# Mutating an antibody against an archaeal Hsp90 activator homologue

An arginine projecting from a β-strand is the landmark of this site on the Activator of Hsp90 ATPase homologue 1/2-like C-terminal domain-containing protein of Candidatus Nitrosarchaeum limnium. The binder is an antibody Fv. All structures and binding effects here are computed, not measured, and may be mistaken.

Target: MKNELTVRKTVKISANASKVWDAITNPKVIKKYLFGTKVISTWKVGSEIIFEGNWEGKKFRDKGIIEKIEIQKLFQYTYWSIFSGMEDKKENYSLVTFELSGDDKTTKLTVSQKGFADKASQEHSDKGWRTVLQKIKVLLEE

Starting antibody: VH: EVQLQQSGPELVKPGASVKISCKTSGYTFTDSSIYWVKQSLGKSLEWIGGNNLRTGKITYKQFFKGKATLTVDKSSSTAYMELRSLTSEDSAVYYCARQDSYVEEGMDFWGQGTSVTVSS VL: DIVMTQSQKFMSTSVGDRVSVTCKSSQNVEHLLAWYQQKPGQSPKALIYSASFRYSGVPDHFTGSGSGTDFTLTISNVQSADLAEYFCQQDDYKPYTFGGGTKLEIK

Modelled complex:
């Protein structure tokens, strides 16, 4: 396997899986913690998922395909960014996976991403996911 | 640069108390948990407890309830552990260690250790 | 409490060898497992988090693997500087618990 570059981060959230699931699949909630990013999708396996917004004055439209949805357990999509500098081809997509586990009071939310083109991209994503997970935890525990 | 600096060695008599300090620098003190770990000579590491500085929650391993008391001074970015009613079984090196208070990534920075020797 | 077991307390190896340190948890901790290195006379140093991710500055000849209950720290191309004791630790559920340690000796 040539895909050695990965990210995996886990946060424990004092909220049930339903509330955490809403945070990762509800565009209104996503916008709150993902820097105003607009998410567009029909939320079906095989459908497109689009991320639109502005970052440091530049508009972006990143995209992927939803690979798996298991309600309150697993959410997986492919991901390509216009900022990657790579052609919009299947081999240039990374894979993002959200996994939920835990009990009625606490959810362990794990995000992983693999298929990065280089170490710089992996390191950028690593820092980004820490920030995103922090914001989700704070939002849901207020 | 993240640093955890612990107070110096302690030689004490049975029944006494000791208070170990752990002064932190190079990061925002309240964005972490400070954990305390015991290591007896030639033995493994044993988690004593921790203080989550974001929430103020203090957790102890059951065995150390009543033995250890964890406190902090936020103004000096210093964590403390007091050990009471010392016996020879408390002779060990004690470490403080930091964990990120948001993500689950282990204890990324450790103090240098404080040796406590209880002599009879 | 979650019991962490390192079945080999001592291992002896030679420079250039590949060695594997094993760790087993008494219950599923998913990927919430860390590895620490403690050289003689020193405090523990963080090596691996989340079962398989190296902390910054950790040489790439240290690799972590496993999930659930069975975990391995692999040291490829062992160097004399790898003389240390290695501890696993679960960070899934408090109280956090450590393995008994594995002392690596270099012939």
């Amino acid at each position: 396997m040539k895909n050695e570059l990965t990210v995996r981060k886990t946060v424990k959230i004092s909220a049930n899986a339903s509330k955490v699931w809403d945070a990762i699949t509800n565009p209104k909630v996503i916008k709150k913690y993902l820097f105003g990013t607009k998410v567009i999708s029909t939320w079906k396996v095989g459908s497109e998922i689009i991320f639109e917004g502005n970052w440091e004055g530049k508009k972006f439209r990143d995209k992927g395909i939803i690979e798996k949805i298991e309600i309150q357990k697993l959410f997986q999509y492919t991901y390509w960014s216009i900022f990657s500098g790579m052609e919009d081809k299947k081999e240039n997509y990374s894979l993002v996976t959200f996994e939920l586990s835990g009990d009625d009071k606490t959810t362990k939310l794990t995000v992983s991403q693999k298929g990065f083109a280089d170490k710089a991209s992996q390191e950028h994503s690593d820092k980004g996911w820490r920030t995103v997970l922090q914001k989700i935890k704070v939002l849901l525990e207020e | 640069e993240v640093q955890l600096q612990q107070s110096g060695p302690e030689l004490v008599k049975p029944g006494a108390s000791v208070k170990i300090s752990c002064k932190t620098s190079g990061y925002t003190f309240t964005d972490s948990s400070i954990y305390w770990v015991k290591q007896s000579l030639g033995k493994s590491l044993e988690w004593i407890g921790g203080n989550n500085l974001r929430t103020g929650k203090i957790t102890y391993k059951q065995f150390f309830k009543g033995k250890a008391t964890l406190t902090v001074d936020k103004s000096s970015s210093t964590a403390y552990m007091e050990l009471r009613s010392l016996t020879s079984e408390d002779s060990a090196v004690y470490y403080c260690a930091r964990q990120d208070s948001y993500v689950e990534e282990g204890m990324d920075f450790w103090g240098q250790g404080t040796s406590v020797t209880v002599s009879s | 409490d979650i019991v962490m077991t390192q079945s080999q307390k001592f291992m002896s190896t030679s420079v250039g060898d590949r060695v594997s340190v094993t760790c087993k948890s008494s219950q599923n901790v998913e990927h919430l497992l860390a590895w620490y290195q403690q050289k003689p006379g020193q405090s523990p140093k963080a090596l691996i988090y989340s079962a398989s991710f190296r902390y910054s500055g950790v040489p790439d000849h240290f690799t972590g693997s496993g999930s659930g209950t069975d975990f391995t720290l692999t040291i490829s191309n062992v160097q004399s500087a790898d003389l240390a004791e290695y501890f696993c630790q679960q960070d899934d559920y408090k109280p956090y618990t450590f393995g008994g340690g594995t002392k690596l000796e270099i012939k």

The arginine is target R8, in a strand running through T6–K12. Beside it, a helix presents R130, Q134, K137 and E141, and the site is basic overall. Numbering is sequential along each chain, and residues without a chain label are the target's. Each design is compared with the reference, the best so far.

## 1. Heavy-chain Y102G + light-chain S52G

Heavy-chain Y102, in CDR-H3, packs against Q134, and light-chain S52, in CDR-L2, hydrogen-bonds to R8. The design ranks worse. Both glycines merely graze the target, although heavy-chain E105 gains a salt bridge to R130. The lost packing and hydrogen bond probably outweigh that gain.

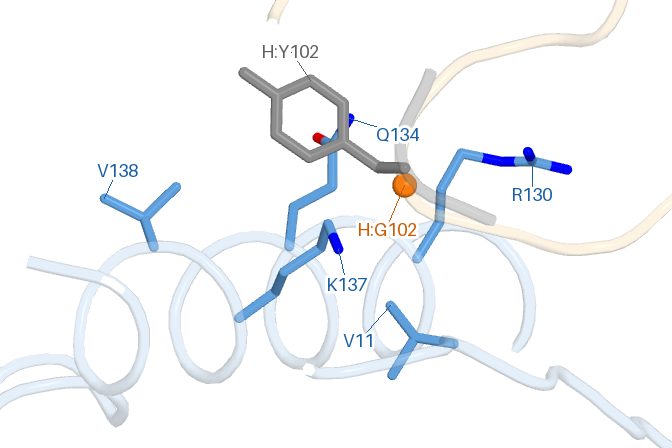
Heavy-chain Y102G near target Q134, K137 and V138, with the old side chain gray, the new one orange and target residues blue. In every panel, a dashed line is a polar contact in that particular model; the discussion ignores those that don't recur across predictions.

## 2. Heavy-chain E104D + light-chain F53D

Heavy-chain E104 makes a backbone-to-backbone hydrogen bond with T10, packs on T10 and K12, and salt-bridges K12. Light-chain F53 lies across T6, V7 and R8. The pair is predicted to be strongly deleterious, and no reliable pose emerges. Short aspartates may be unable to replace that packing, even on a basic surface.

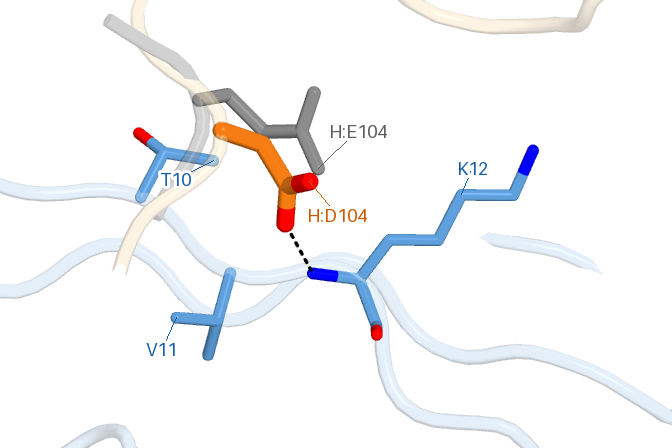
Heavy-chain E104D beside target T10, V11 and K12.

## 3. Light-chain S50W + S52H

Both CDR-L2 serines hydrogen-bond to R8, light-chain S50 through a backbone contact. This design ranks far worse. Its placement is uncertain, but two rings may simply be too bulky for the space around the arginine.

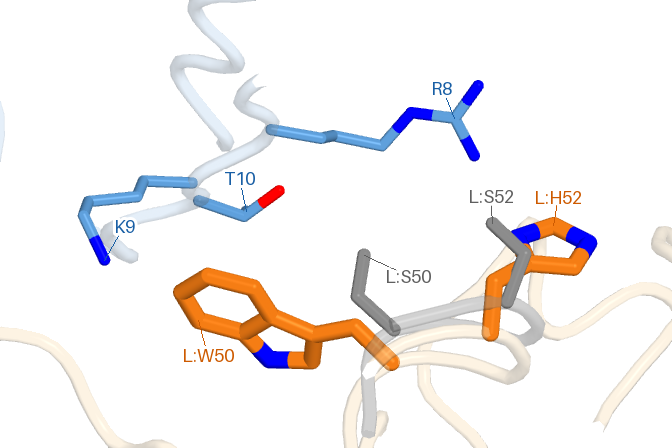
Light-chain S50W + S52H near target R8, K9 and T10.

## 4. Heavy-chain S101A + light-chain S52T

Heavy-chain S101 only brushes K137, while light-chain S52 hydrogen-bonds to R8. The mutations are predicted to be beneficial, and the design becomes the reference. The alanine still brushes K137, the threonine keeps the R8 bond, and heavy-chain R54 now packs on K137. Threonine retains a hydroxyl and may steady the loop, though neither mutation can be credited alone.

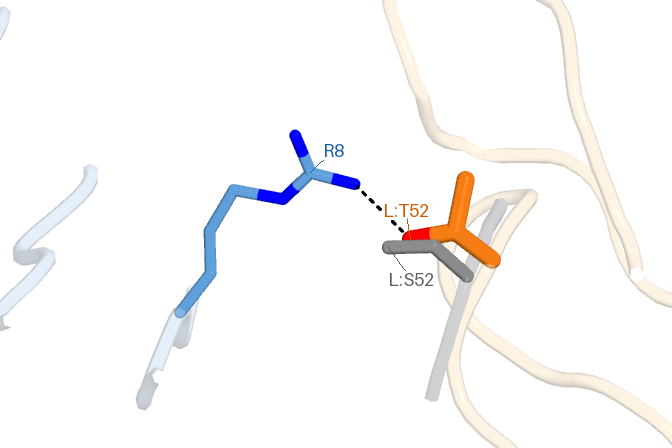
Light-chain S52T beside target R8.

## 5. Heavy-chain Q99E + E104V

Heavy-chain Q99 has no lasting target contact, whereas heavy-chain E104 holds T10 and K12. The design ranks better and takes over as the reference. Valine gives up the K12 salt bridge but keeps the backbone bond and packing. Light-chain S50 adds a hydrogen bond to R8, and heavy-chain R54 stops packing on K137.

Valine favors an extended backbone, which may suit pairing with a strand. Heavy-chain E99 makes no steady contact, but it preserves the loop's net negative charge and could also contribute.

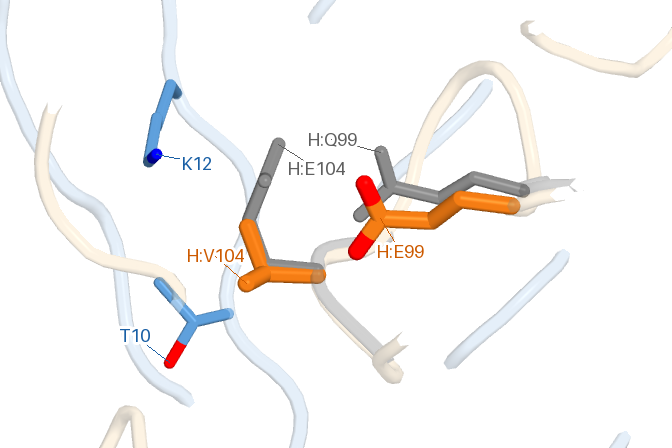
Heavy-chain E104V + Q99E with target T10 and K12.

## 6. Heavy-chain Y102E + V104I

Heavy-chain Y102 rests on Q134, and heavy-chain V104 on T10 and K12. The result ranks worse. The glutamate packs on Q134 and K137 and salt-bridges K137, but sits close to the like-charged E141. Isoleucine keeps valine's contacts, while light-chain D91 loses its backbone bond to K12. That loss, the repulsion or the missing ring may outweigh several new contacts elsewhere.

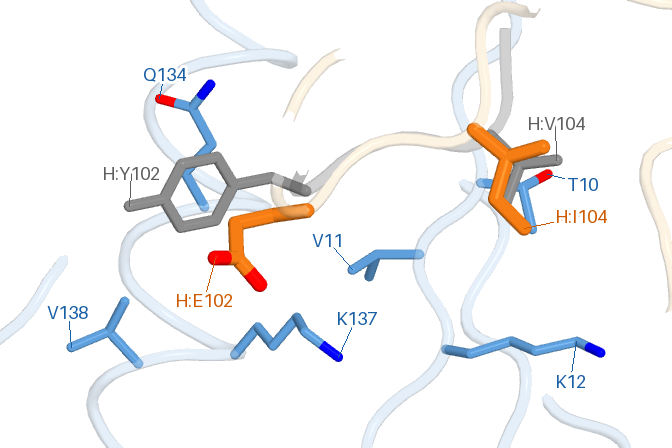
Heavy-chain Y102E + V104I among target T10, K12, Q134 and K137.

## 7. Heavy-chain R54W + light-chain T52Q

Heavy-chain R54, in CDR-H2, salt-bridges E141 while lying near the positive K137. Light-chain T52 hydrogen-bonds to R8. Together the mutations are predicted to be harmful. Tryptophan packs on V138, and glutamine still bonds to R8, but light-chain S50 loses its added bond. Nonpolar packing seems a poor exchange for the E141 salt bridge, though the glutamine may share the cost.

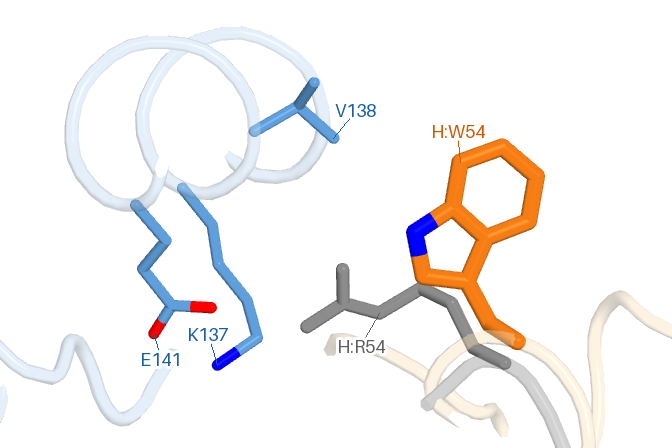
Heavy-chain R54W near target K137, V138 and E141.

## 8. Heavy-chain E105G + light-chain D92Y

Heavy-chain E105 salt-bridges K9. Light-chain D92, in CDR-L3, salt-bridges K108 and makes a backbone bond to K12. The design ranks below the reference. Glycine loses steady contact, while tyrosine keeps the backbone bond and packs on K108. Light-chain E30 also loses its K108 salt bridge. New packing appears elsewhere, but these lysines probably prefer acidic partners.

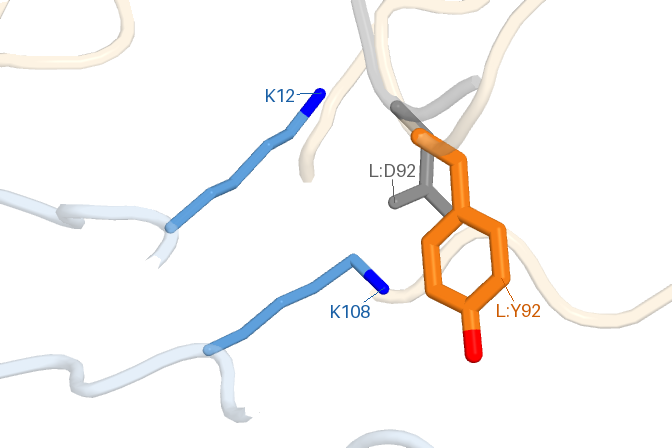
Light-chain D92Y beside target K12 and K108.

## 9. Heavy-chain A101Q + light-chain Y49E

Heavy-chain A101 grazes K137, and the framework residue light-chain Y49 grazes K9 and D126. The prediction is strongly deleterious, with no dependable pose. Such faint contacts do not explain the drop. Glutamine might crowd CDR-H3, or the glutamate might repel D126 or remove support for the loops.

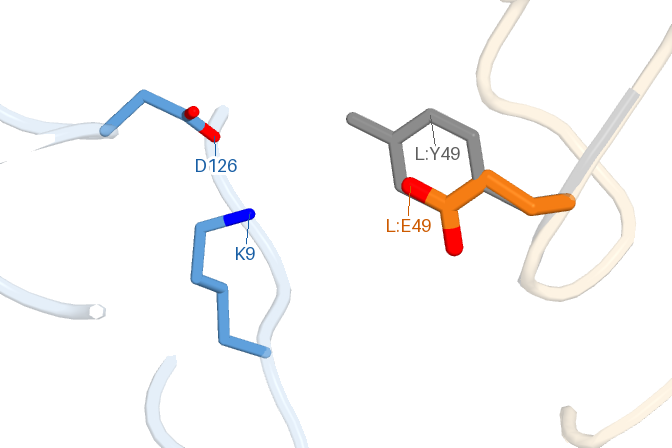
Light-chain Y49E, laid onto the earlier design's pose, near target K9 and D126.

## 10. Heavy-chain V104I + light-chain D92T

Heavy-chain V104 bonds to T10 and packs on T10 and K12, while light-chain D92 engages K12 and K108. This combination ranks worse. Isoleucine holds T10 but no longer packs on K12, and threonine hardly reaches either lysine. Light-chain E30 loses its salt bridge, and light-chain S50 and T52 lose hydrogen bonds to R8. As in design 8, removing the aspartate may loosen the hold on K108, though isoleucine is never tested alone.

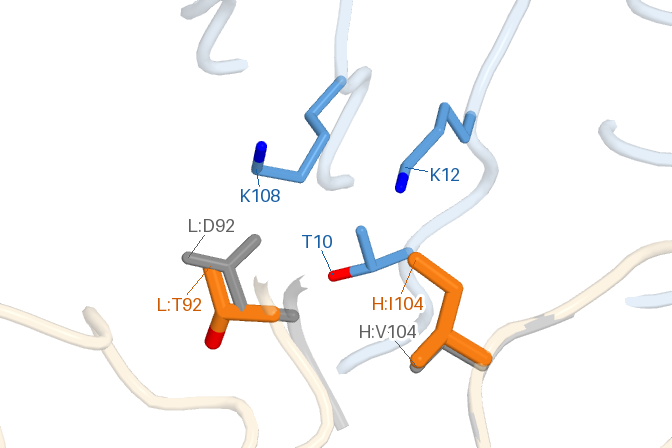
Heavy-chain V104I + light-chain D92T with target T10, K12 and K108.

## 11. Heavy-chain V103T + E105Y

Heavy-chain V103 packs against R130, and heavy-chain E105 pairs with K9. The design ranks much worse and cannot be placed with confidence. Threonine makes a nonpolar contact more polar, and tyrosine swaps a complementary charge for bulk, so either could unseat CDR-H3.

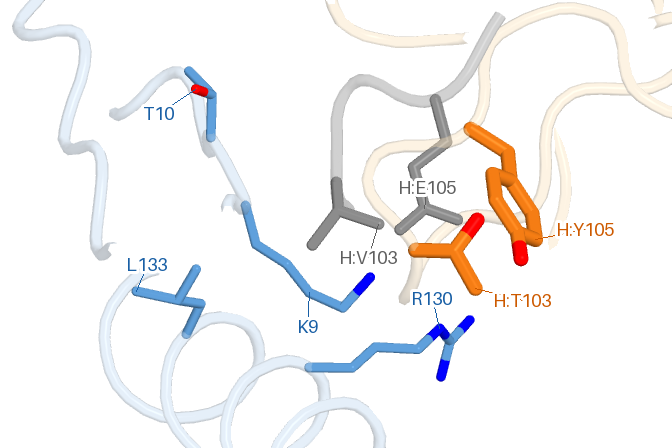
Heavy-chain V103T + E105Y, laid onto the earlier design's pose, near target K9, T10, R130 and L133.

## 12. Heavy-chain Y102N + light-chain F53T

Heavy-chain Y102 covers Q134, and light-chain F53 spans T6 through R8. Replacing both rings is predicted to be very harmful. Asparagine packs on Q134 and K137, but threonine scarcely meets R8. Light-chain Y49 gains a hydrogen bond to K9, while light-chain S50 and T52 lose bonds to R8. The phenylalanine may help hold the arginine in place for its neighbors.

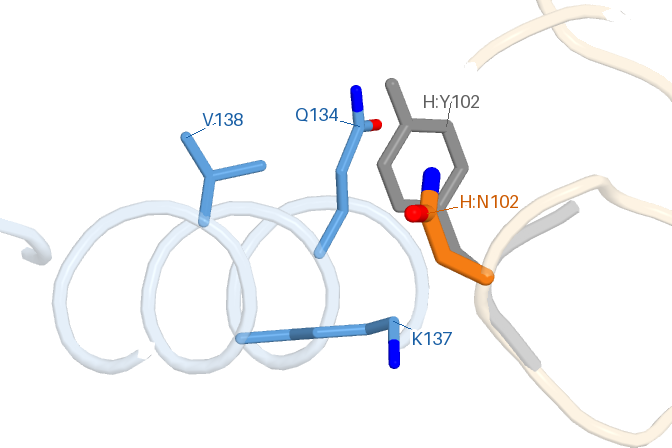
Heavy-chain Y102N near target Q134, K137 and V138.

## 13. Light-chain H31L + Y55Q

Light-chain H31, in CDR-L1, packs on R8, and light-chain Y55 has no persistent target contact. The design falls far below the reference in rank. Leucine still packs on R8, yet light-chain S50 loses its added bond and heavy-chain R54 its E141 salt bridge. The local contacts explain little, and the tyrosine may matter indirectly by supporting the loops.

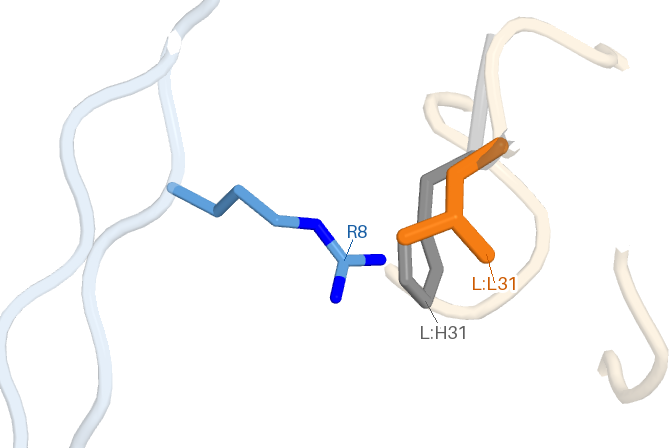
Light-chain H31L beside target R8.

## 14. Heavy-chain A101Y + light-chain S50E

Heavy-chain A101 lightly touches K137, and light-chain S50 hydrogen-bonds to R8. The pair is predicted to be strongly deleterious, and the pose is unresolved. Glutamate complements arginine in charge but may not fit. Together with designs 3 and 9, this suggests that both positions have little room, although each enlargement comes with another mutation.

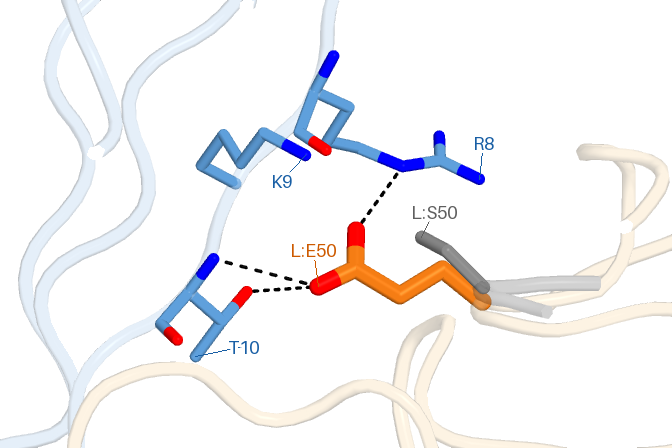
Light-chain S50E near target R8, K9 and T10.

## The best design

Design 5 is the best overall, carrying heavy-chain Q99E + S101A + E104V and light-chain S52T. It ranks far better than the start, and its interface is predicted with confidence.

Final antibody: VH: EVQLQQSGPELVKPGASVKISCKTSGYTFTDSSIYWVKQSLGKSLEWIGGNNLRTGKITYKQFFKGKATLTVDKSSSTAYMELRSLTSEDSAVYYCAREDAYVVEGMDFWGQGTSVTVSS VL: DIVMTQSQKFMSTSVGDRVSVTCKSSQNVEHLLAWYQQKPGQSPKALIYSATFRYSGVPDHFTGSGSGTDFTLTISNVQSADLAEYFCQQDDYKPYTFGGGTKLEIK

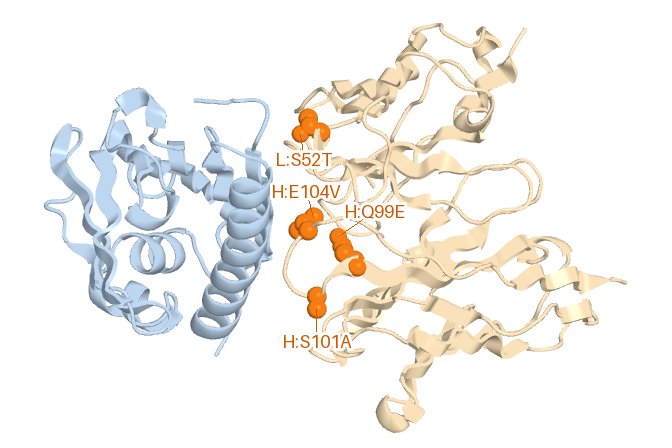
The final complex, with the target pale blue, the antibody pale orange and side chains that differ from the start as orange spheres.

## What this target wants

Along the strand, the predictions favor enclosing R8 with small hydroxyl side chains at light-chain 50 and 52 and rings at light-chain 31 and 53. They favor valine at heavy-chain 104, where backbone pairing with T10 and close packing appear sufficient without a salt bridge to K12.

The other basic residues are best met, in these models, by acids: heavy-chain D100 for R130, heavy-chain E105 for K9, and light-chain E30 and D92 for K108. On the helix, the favored design keeps heavy-chain R54 against E141, heavy-chain Y102 against Q134 and heavy-chain V103 against R130.

The predictions disfavor bulk at heavy-chain 101 and light-chain 50, loss of the aromatic side chains, and adding acids merely because the site is basic. Since every design changes two residues, these preferences remain inferences from pairs.